The target was the ribosomal protein S18 acetylase RimI-like enzyme from Actinomycetes.

Target sequence: MLVRNARAEEMARVGDLRVRTYLAQELLEPDSPYVETLRGLGRGDRGEVLVAADGDDVLGTVTLRPHRDDSEVTRSCAEGEVRALAVAPESQGRGVGRLLLHAVRDRAAAAGMRHLVLSTQPAMVAAQRLYESEGFGRLPERDWTVHPGLTLMAYGLLLAPLRPSGGPVR

Starting minibinder sequence: EKSLQELRKELVKKFGQNSYVRDILISIYQKGGSVEEQKEVLRKLISKGDNTEELKEEWRKEQ

Computed backbone of the complex, before any changes:
């Protein structure tokens, strides 16, 4: 099982995987205005879409987005944002989510980021447990309110520093 | 000049605090446009709809 960038021809399957996963977890109603947004995330250069694949089978996905100056949750270009984590229902319990988060962490560190940040809904308890088990901690000072009835919970993971510059490894 | 948070509150005030409006707000955030892009979408939804059916129609155009 390997984590890699999604191929262009896989993006429709990635979108369908996200929607199917959210529906199966009752995080999304079939007629929700969020369905098509979720399906299309990561198309059009809004981030790095990663997949966990076993041969041709896509088992899960996650998106790493760089900081934007007007982000609600990230504060500088030293930070990246994790979005759209989904593991296919039939692939749950196999460590796919952990593998995806490890890959995002490594990609962010390789890109020179020092901090991964995300926002999650309070109702997404399983996702919260996964983030915590992988070393993400609460960032309550970065929680933000979508409307009076919904405040998103911020989580962060400090990344190991880039390897000290000891000269080229040859 | 209204902030992004003021526009979010205005949408909720106009159309109610329900799962449909919540999912619209989450969608606008998740698409990840700039603050000005998010404000523009919110202004359109607020200005075009006076009821849930009009909101749904206007949201479909934003997809």

All structures and outcomes below were computed predictions, untested by experiment.

The first mutant carried R8Y, in binder helix 1, where Arg8 formed a salt bridge with target Glu72 and lay against Val146. After this change, the binder was predicted to bind more loosely, and the starting design remained the parent sequence. No reliable placement emerged, possibly because neutral tyrosine could not replace the charge pair.

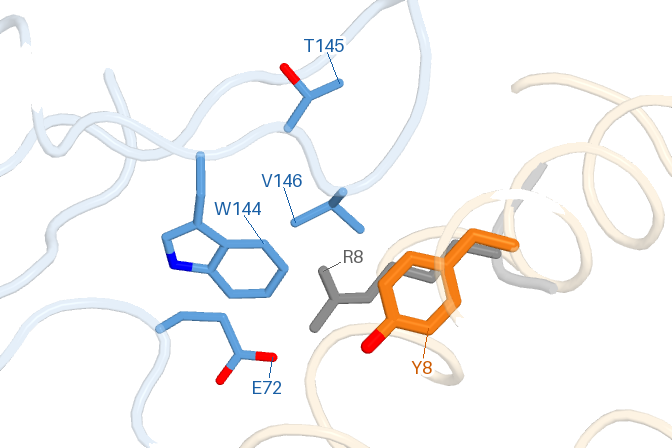
R8Y near target Glu72 and Val146, with the old side chain gray, the new one orange and target residues blue. Throughout, dashed lines are the polar contacts of just the one model drawn; the discussion ignores those that don't recur across predictions.

The next mutant combined I24L and Q30S in helix 2 with Q38Y in helix 3. Ile24 touched target Pro33; Gln30 contacted target Tyr34 and Leu41, with a backbone hydrogen bond to Arg83; Gln38 had no regular partner. The variant was dropped, with far worse predicted binding. Its position was uncertain, and no single change could be blamed.

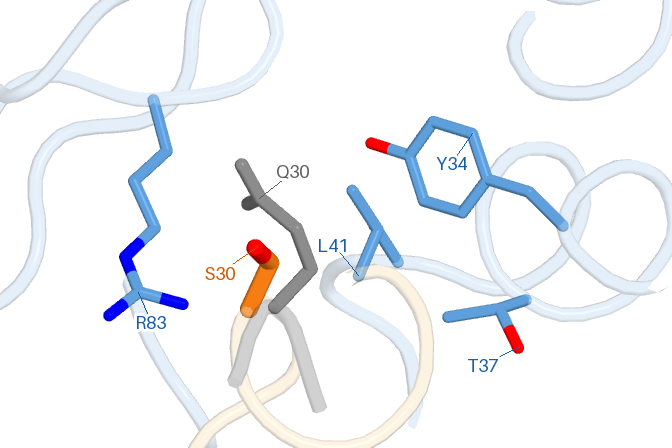
Q30S overlaid on the parent pose, with target Tyr34, Leu41 and Arg83.

I24F altered only the isoleucine resting on target Pro33. The resulting complex was expected to be much looser than with the parent sequence. New contacts could not be assigned, but a phenyl ring may have fitted poorly where a compact, β-branched side chain had sat.

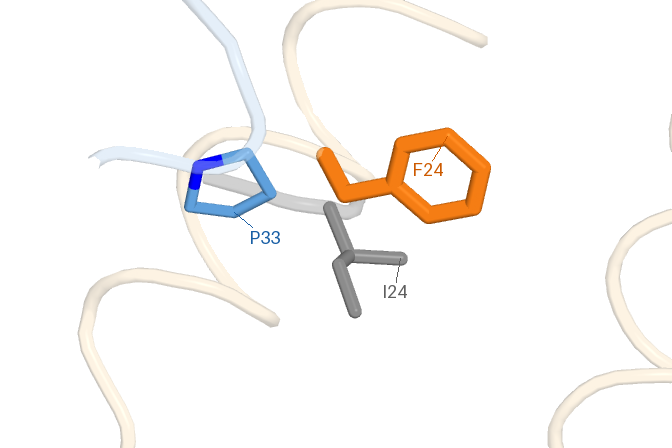
I24F overlaid on the parent pose, beside target Pro33.

Q30L replaced the glutamine adjoining target Tyr34, Leu41 and Arg83. In this mutant, the binder's modelled hold was far weaker. It found no settled orientation, and a branched hydrophobic group perhaps suited the arginine's polar surroundings poorly.

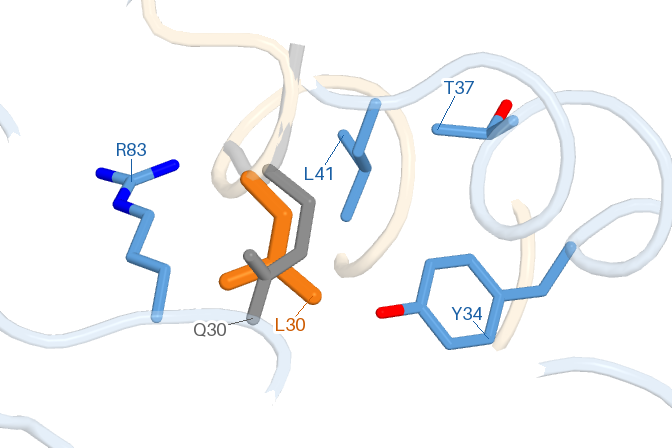
Q30L overlaid on the parent pose, with target Tyr34, Leu41 and Arg83.

S27D changed a helix 2 serine that lay against target Thr37. After this change, predicted binding was much looser. The docking was uncertain; a larger, charged side chain was plausibly costly to bury against the target helix.

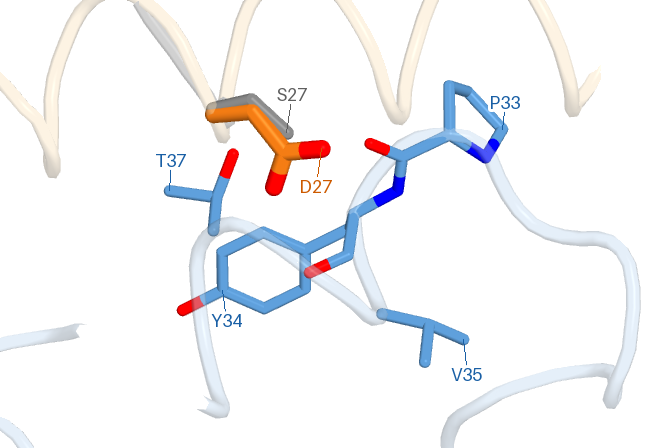
S27D overlaid on the parent pose, with target Pro33, Tyr34 and Thr37.

L4K replaced a helix 1 leucine that only grazed target Glu72. The variant was discarded, its computed binding far worse. No dependable arrangement emerged, and leucine's marginal contact did not explain so large a loss.

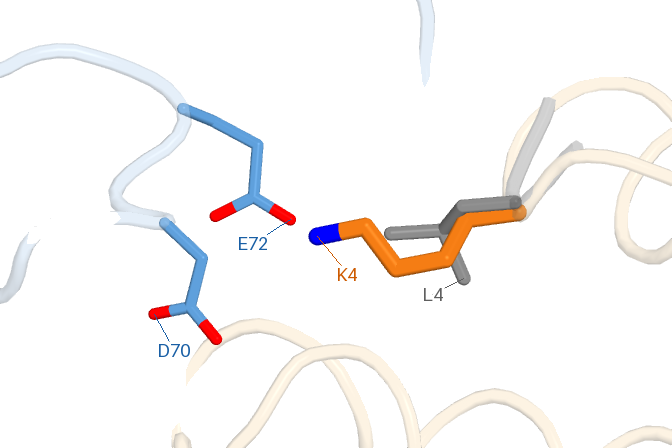
L4K overlaid on the parent pose, near target Asp70 and Glu72.

R8E, L11F and I26F were made together. Arg8 paired with target Glu72 and touched Val146, Leu11 made no consistent target contact, and Ile26 in helix 2 nestled against target Tyr34, Leu150 and Leu152. The complex was predicted to be looser than with the parent sequence. Its geometry was unresolved; repulsion between binder Glu8 and target Glu72 may have contributed, as may either phenylalanine.

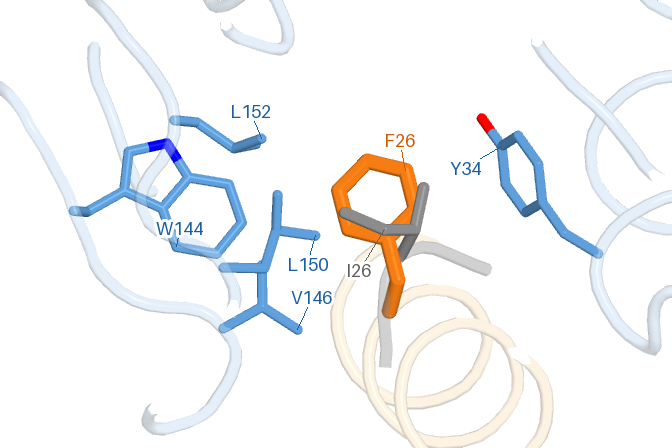
I26F among target Tyr34, Leu150 and Leu152.

Q30S was then made alone, shortening the residue that met target Tyr34, Leu41 and Arg83. In this mutant, the binder's predicted hold was far stronger, and it became the parent sequence. Ser30 hydrogen-bonded to target Arg83 and, through its backbone, to Arg65. Binder Gln38 gained a hydrogen bond to target Asp70, while binder Ile26 lost contact with target Leu152. A small polar residue probably let the helix seat better beside the arginines. The earlier loss with Q30S therefore pointed to I24L, Q38Y or both.

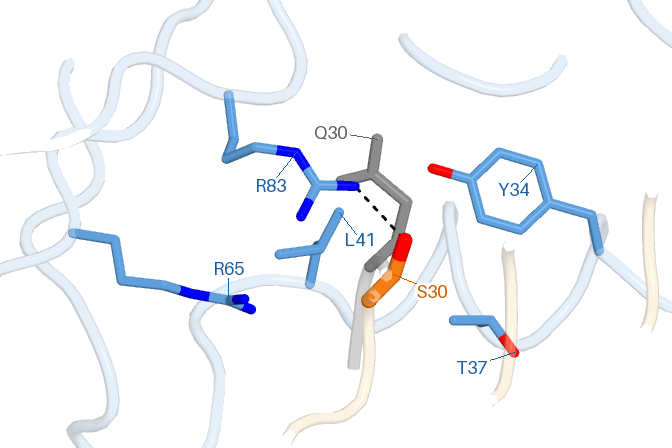
Q30S with target Tyr34, Arg65 and Arg83.

V12M lengthened a helix 1 residue lying against target His147. After this change, the binder was expected to bind much more loosely than the Ser30 parent. It could not be placed reliably, perhaps because methionine overfilled the space beside the histidine.

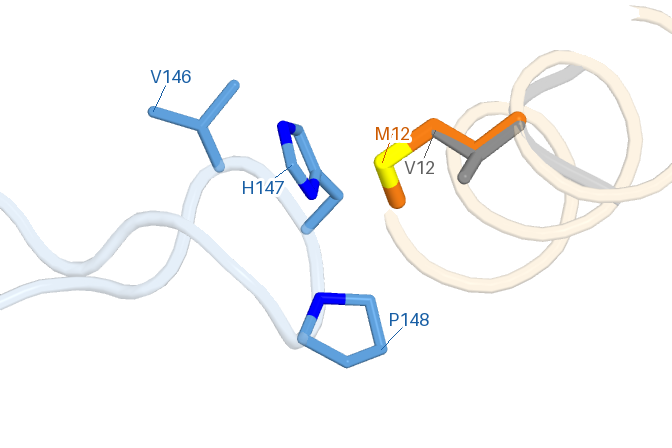
V12M overlaid on the parent pose, with target Val146, His147 and Pro148.

Another mutant combined R8P, S30Q and Q63N. Arg8 paired with target Glu72, Ser30 bonded to target Arg65 and Arg83, and terminal Gln63 brushed target Glu36 and Thr37. The variant was rejected for far worse predicted binding. Its contacts were undefined. Reverting Ser30 probably hurt, and proline could have both removed the salt bridge and distorted helix 1, but these effects were not separated.

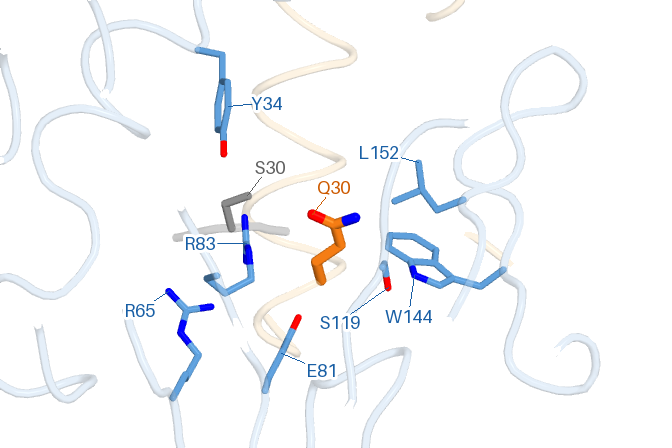
S30Q overlaid on the parent pose, with target Tyr34, Arg65 and Arg83.

D23Y, S27K and K31E all fell in helix 2. Asp23 hydrogen-bonded to target Ser32 and touched Pro33 and Tyr34; Ser27 now bonded to target Thr37 and the Pro33 backbone; Lys31 leaned on target Thr37. The modelled complex was far looser than with the parent sequence. No clear binding mode remained, and added bulk at positions 23 and 27 was one possible cause.

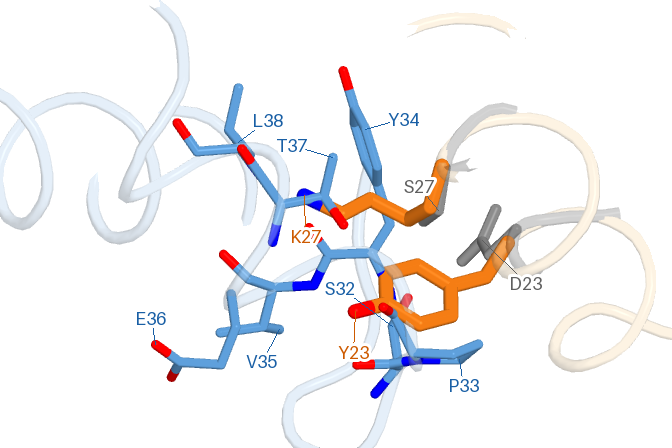
D23Y and S27K overlaid on the parent pose, with target Ser32, Pro33, Tyr34 and Thr37.

Y20K, D23L and I26N altered the same helix. Tyr20 touched target Pro33, Asp23 engaged target Ser32 through Tyr34, and Ile26 met target Tyr34. In this mutant, the computed hold was far weaker. Placement was uncertain; losing two hydrophobic side chains and a hydrogen bond may jointly have undermined the patch.

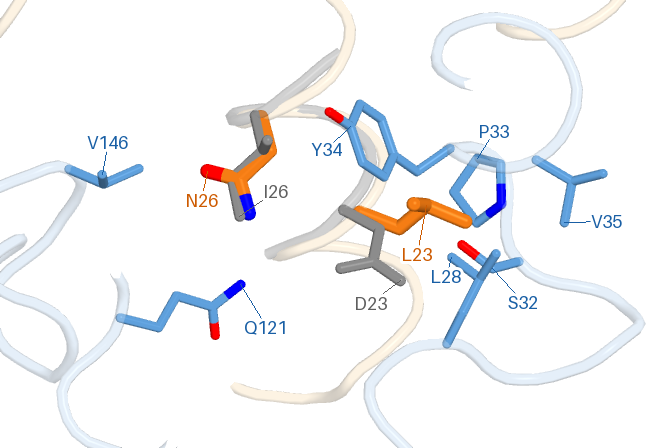
I26N and D23L overlaid on the parent pose, with target Ser32, Pro33 and Tyr34.

Y20F removed the hydroxyl from the ring resting on target Pro33. After this change, binding was predicted to be much looser. Phe20 still touched that proline, so the contacts left the hydroxyl's apparent importance unexplained.

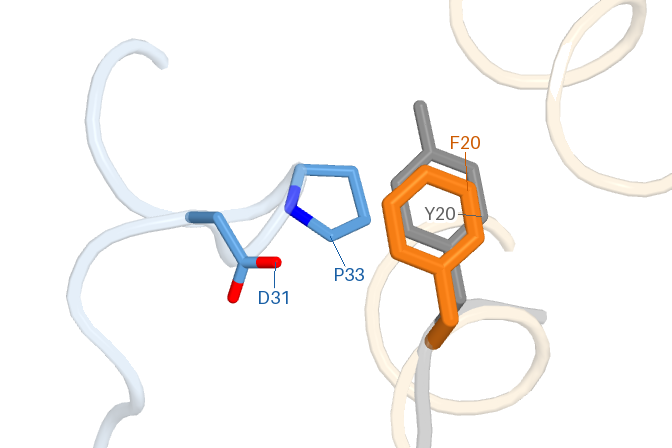
Y20F beside target Asp31 and Pro33.

G32P replaced the loop glycine after helix 2, which skimmed target Arg68 and Asp70. The variant brought no clear gain or loss in predicted binding and was not retained. Pro32 rested against target Gly44 and Asp45, suggesting that the loop tolerated proline without net benefit from these contacts.

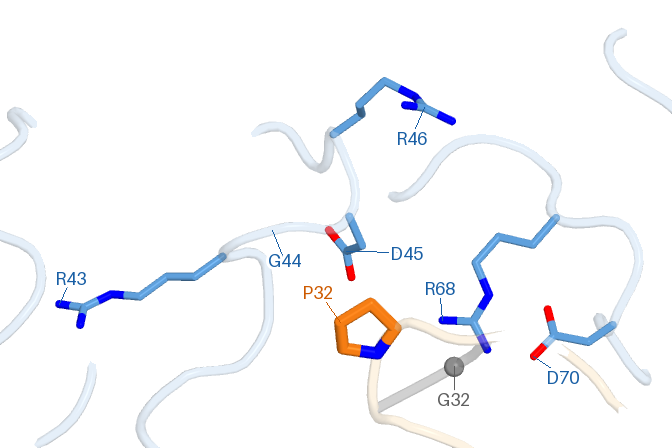
G32P with target Gly44, Asp45, Arg68 and Asp70.

S27A changed the serine that hydrogen-bonded to target Thr37 and the Pro33 backbone. The complex was predicted to be tighter than with the parent sequence, and the change was carried forward. Binder Ala27 and Ser30 both settled against target Tyr34, while binder Lys31 left target Thr37. Small, helix-favoring alanine perhaps allowed packing that outweighed the lost hydrogen bonds, consistent with the losses in mutants bearing aspartate or lysine here.

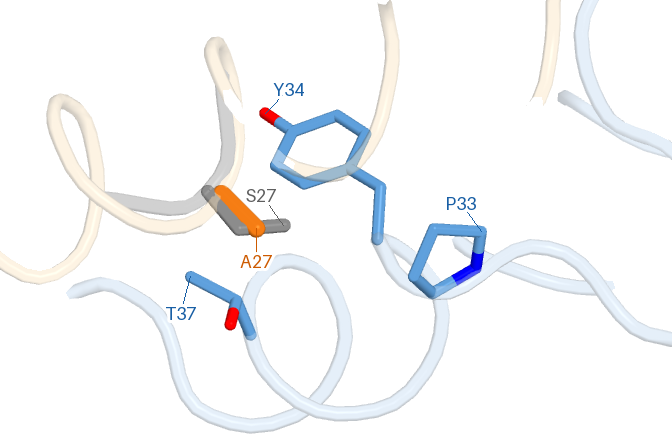
S27A with target Pro33, Tyr34 and Thr37.

L4R in helix 1, N51S in a loop and T52L in helix 4 replaced residues with no persistent target contact in this parent. In this mutant, the binder's predicted hold was stronger, and all three changes were kept. Arg4 lay against target Glu72, formed a salt bridge with it and hydrogen-bonded to the target Asp70 backbone, whereas Ser51 and Leu52 found no steady partners. Arg4 was thus a plausible contributor, although never tested alone. Its longer reach and guanidinium group might explain the contrast with L4K, which was, however, made in a different parent.

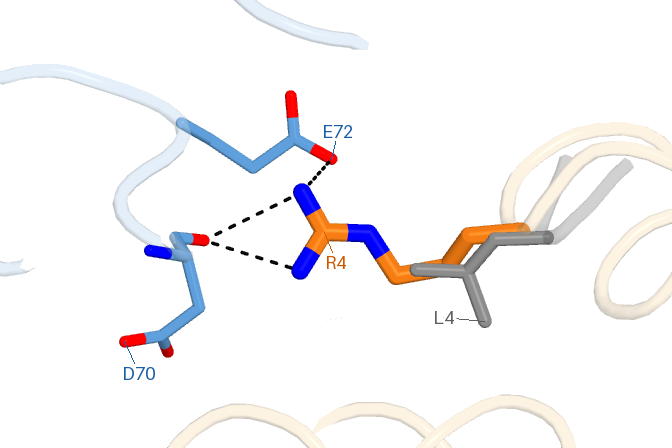
L4R beside target Asp70 and Glu72.

The best design carried L4R, S27A, Q30S, N51S and T52L, and was predicted to bind far better than the starting minibinder.

Final sequence: EKSRQELRKELVKKFGQNSYVRDILIAIYSKGGSVEEQKEVLRKLISKGDSLEELKEEWRKEQ

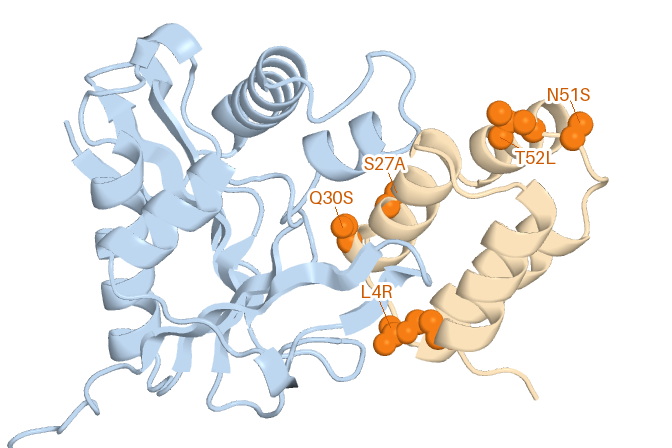
The final complex, with the target pale blue, the binder pale orange and side chains differing from the start as orange spheres.

Overall, the predictions favored a binder whose helix 2 fitted closely against target Pro33 and Tyr34, using tyrosine at position 20, hydrogen-bonding aspartate at 23 and isoleucines at 24 and 26, although 23 and 26 were changed only in combinations. The clearest preferences were for small residues: alanine at 27 against target Tyr34, and serine at 30 beside target Arg65 and Arg83. In helix 1, they favored compact valine at 12 against target His147, and arginine at 8, and probably at 4, facing target Glu72. Binder Gln38 added a hydrogen bond to target Asp70, while binder Leu25, Tyr29 and Trp59 supplied packing but were never varied. The single changes they disfavored were lysine at 4, tyrosine at 8, methionine at 12, phenylalanine at 20 or 24, aspartate at 27 and leucine at 30.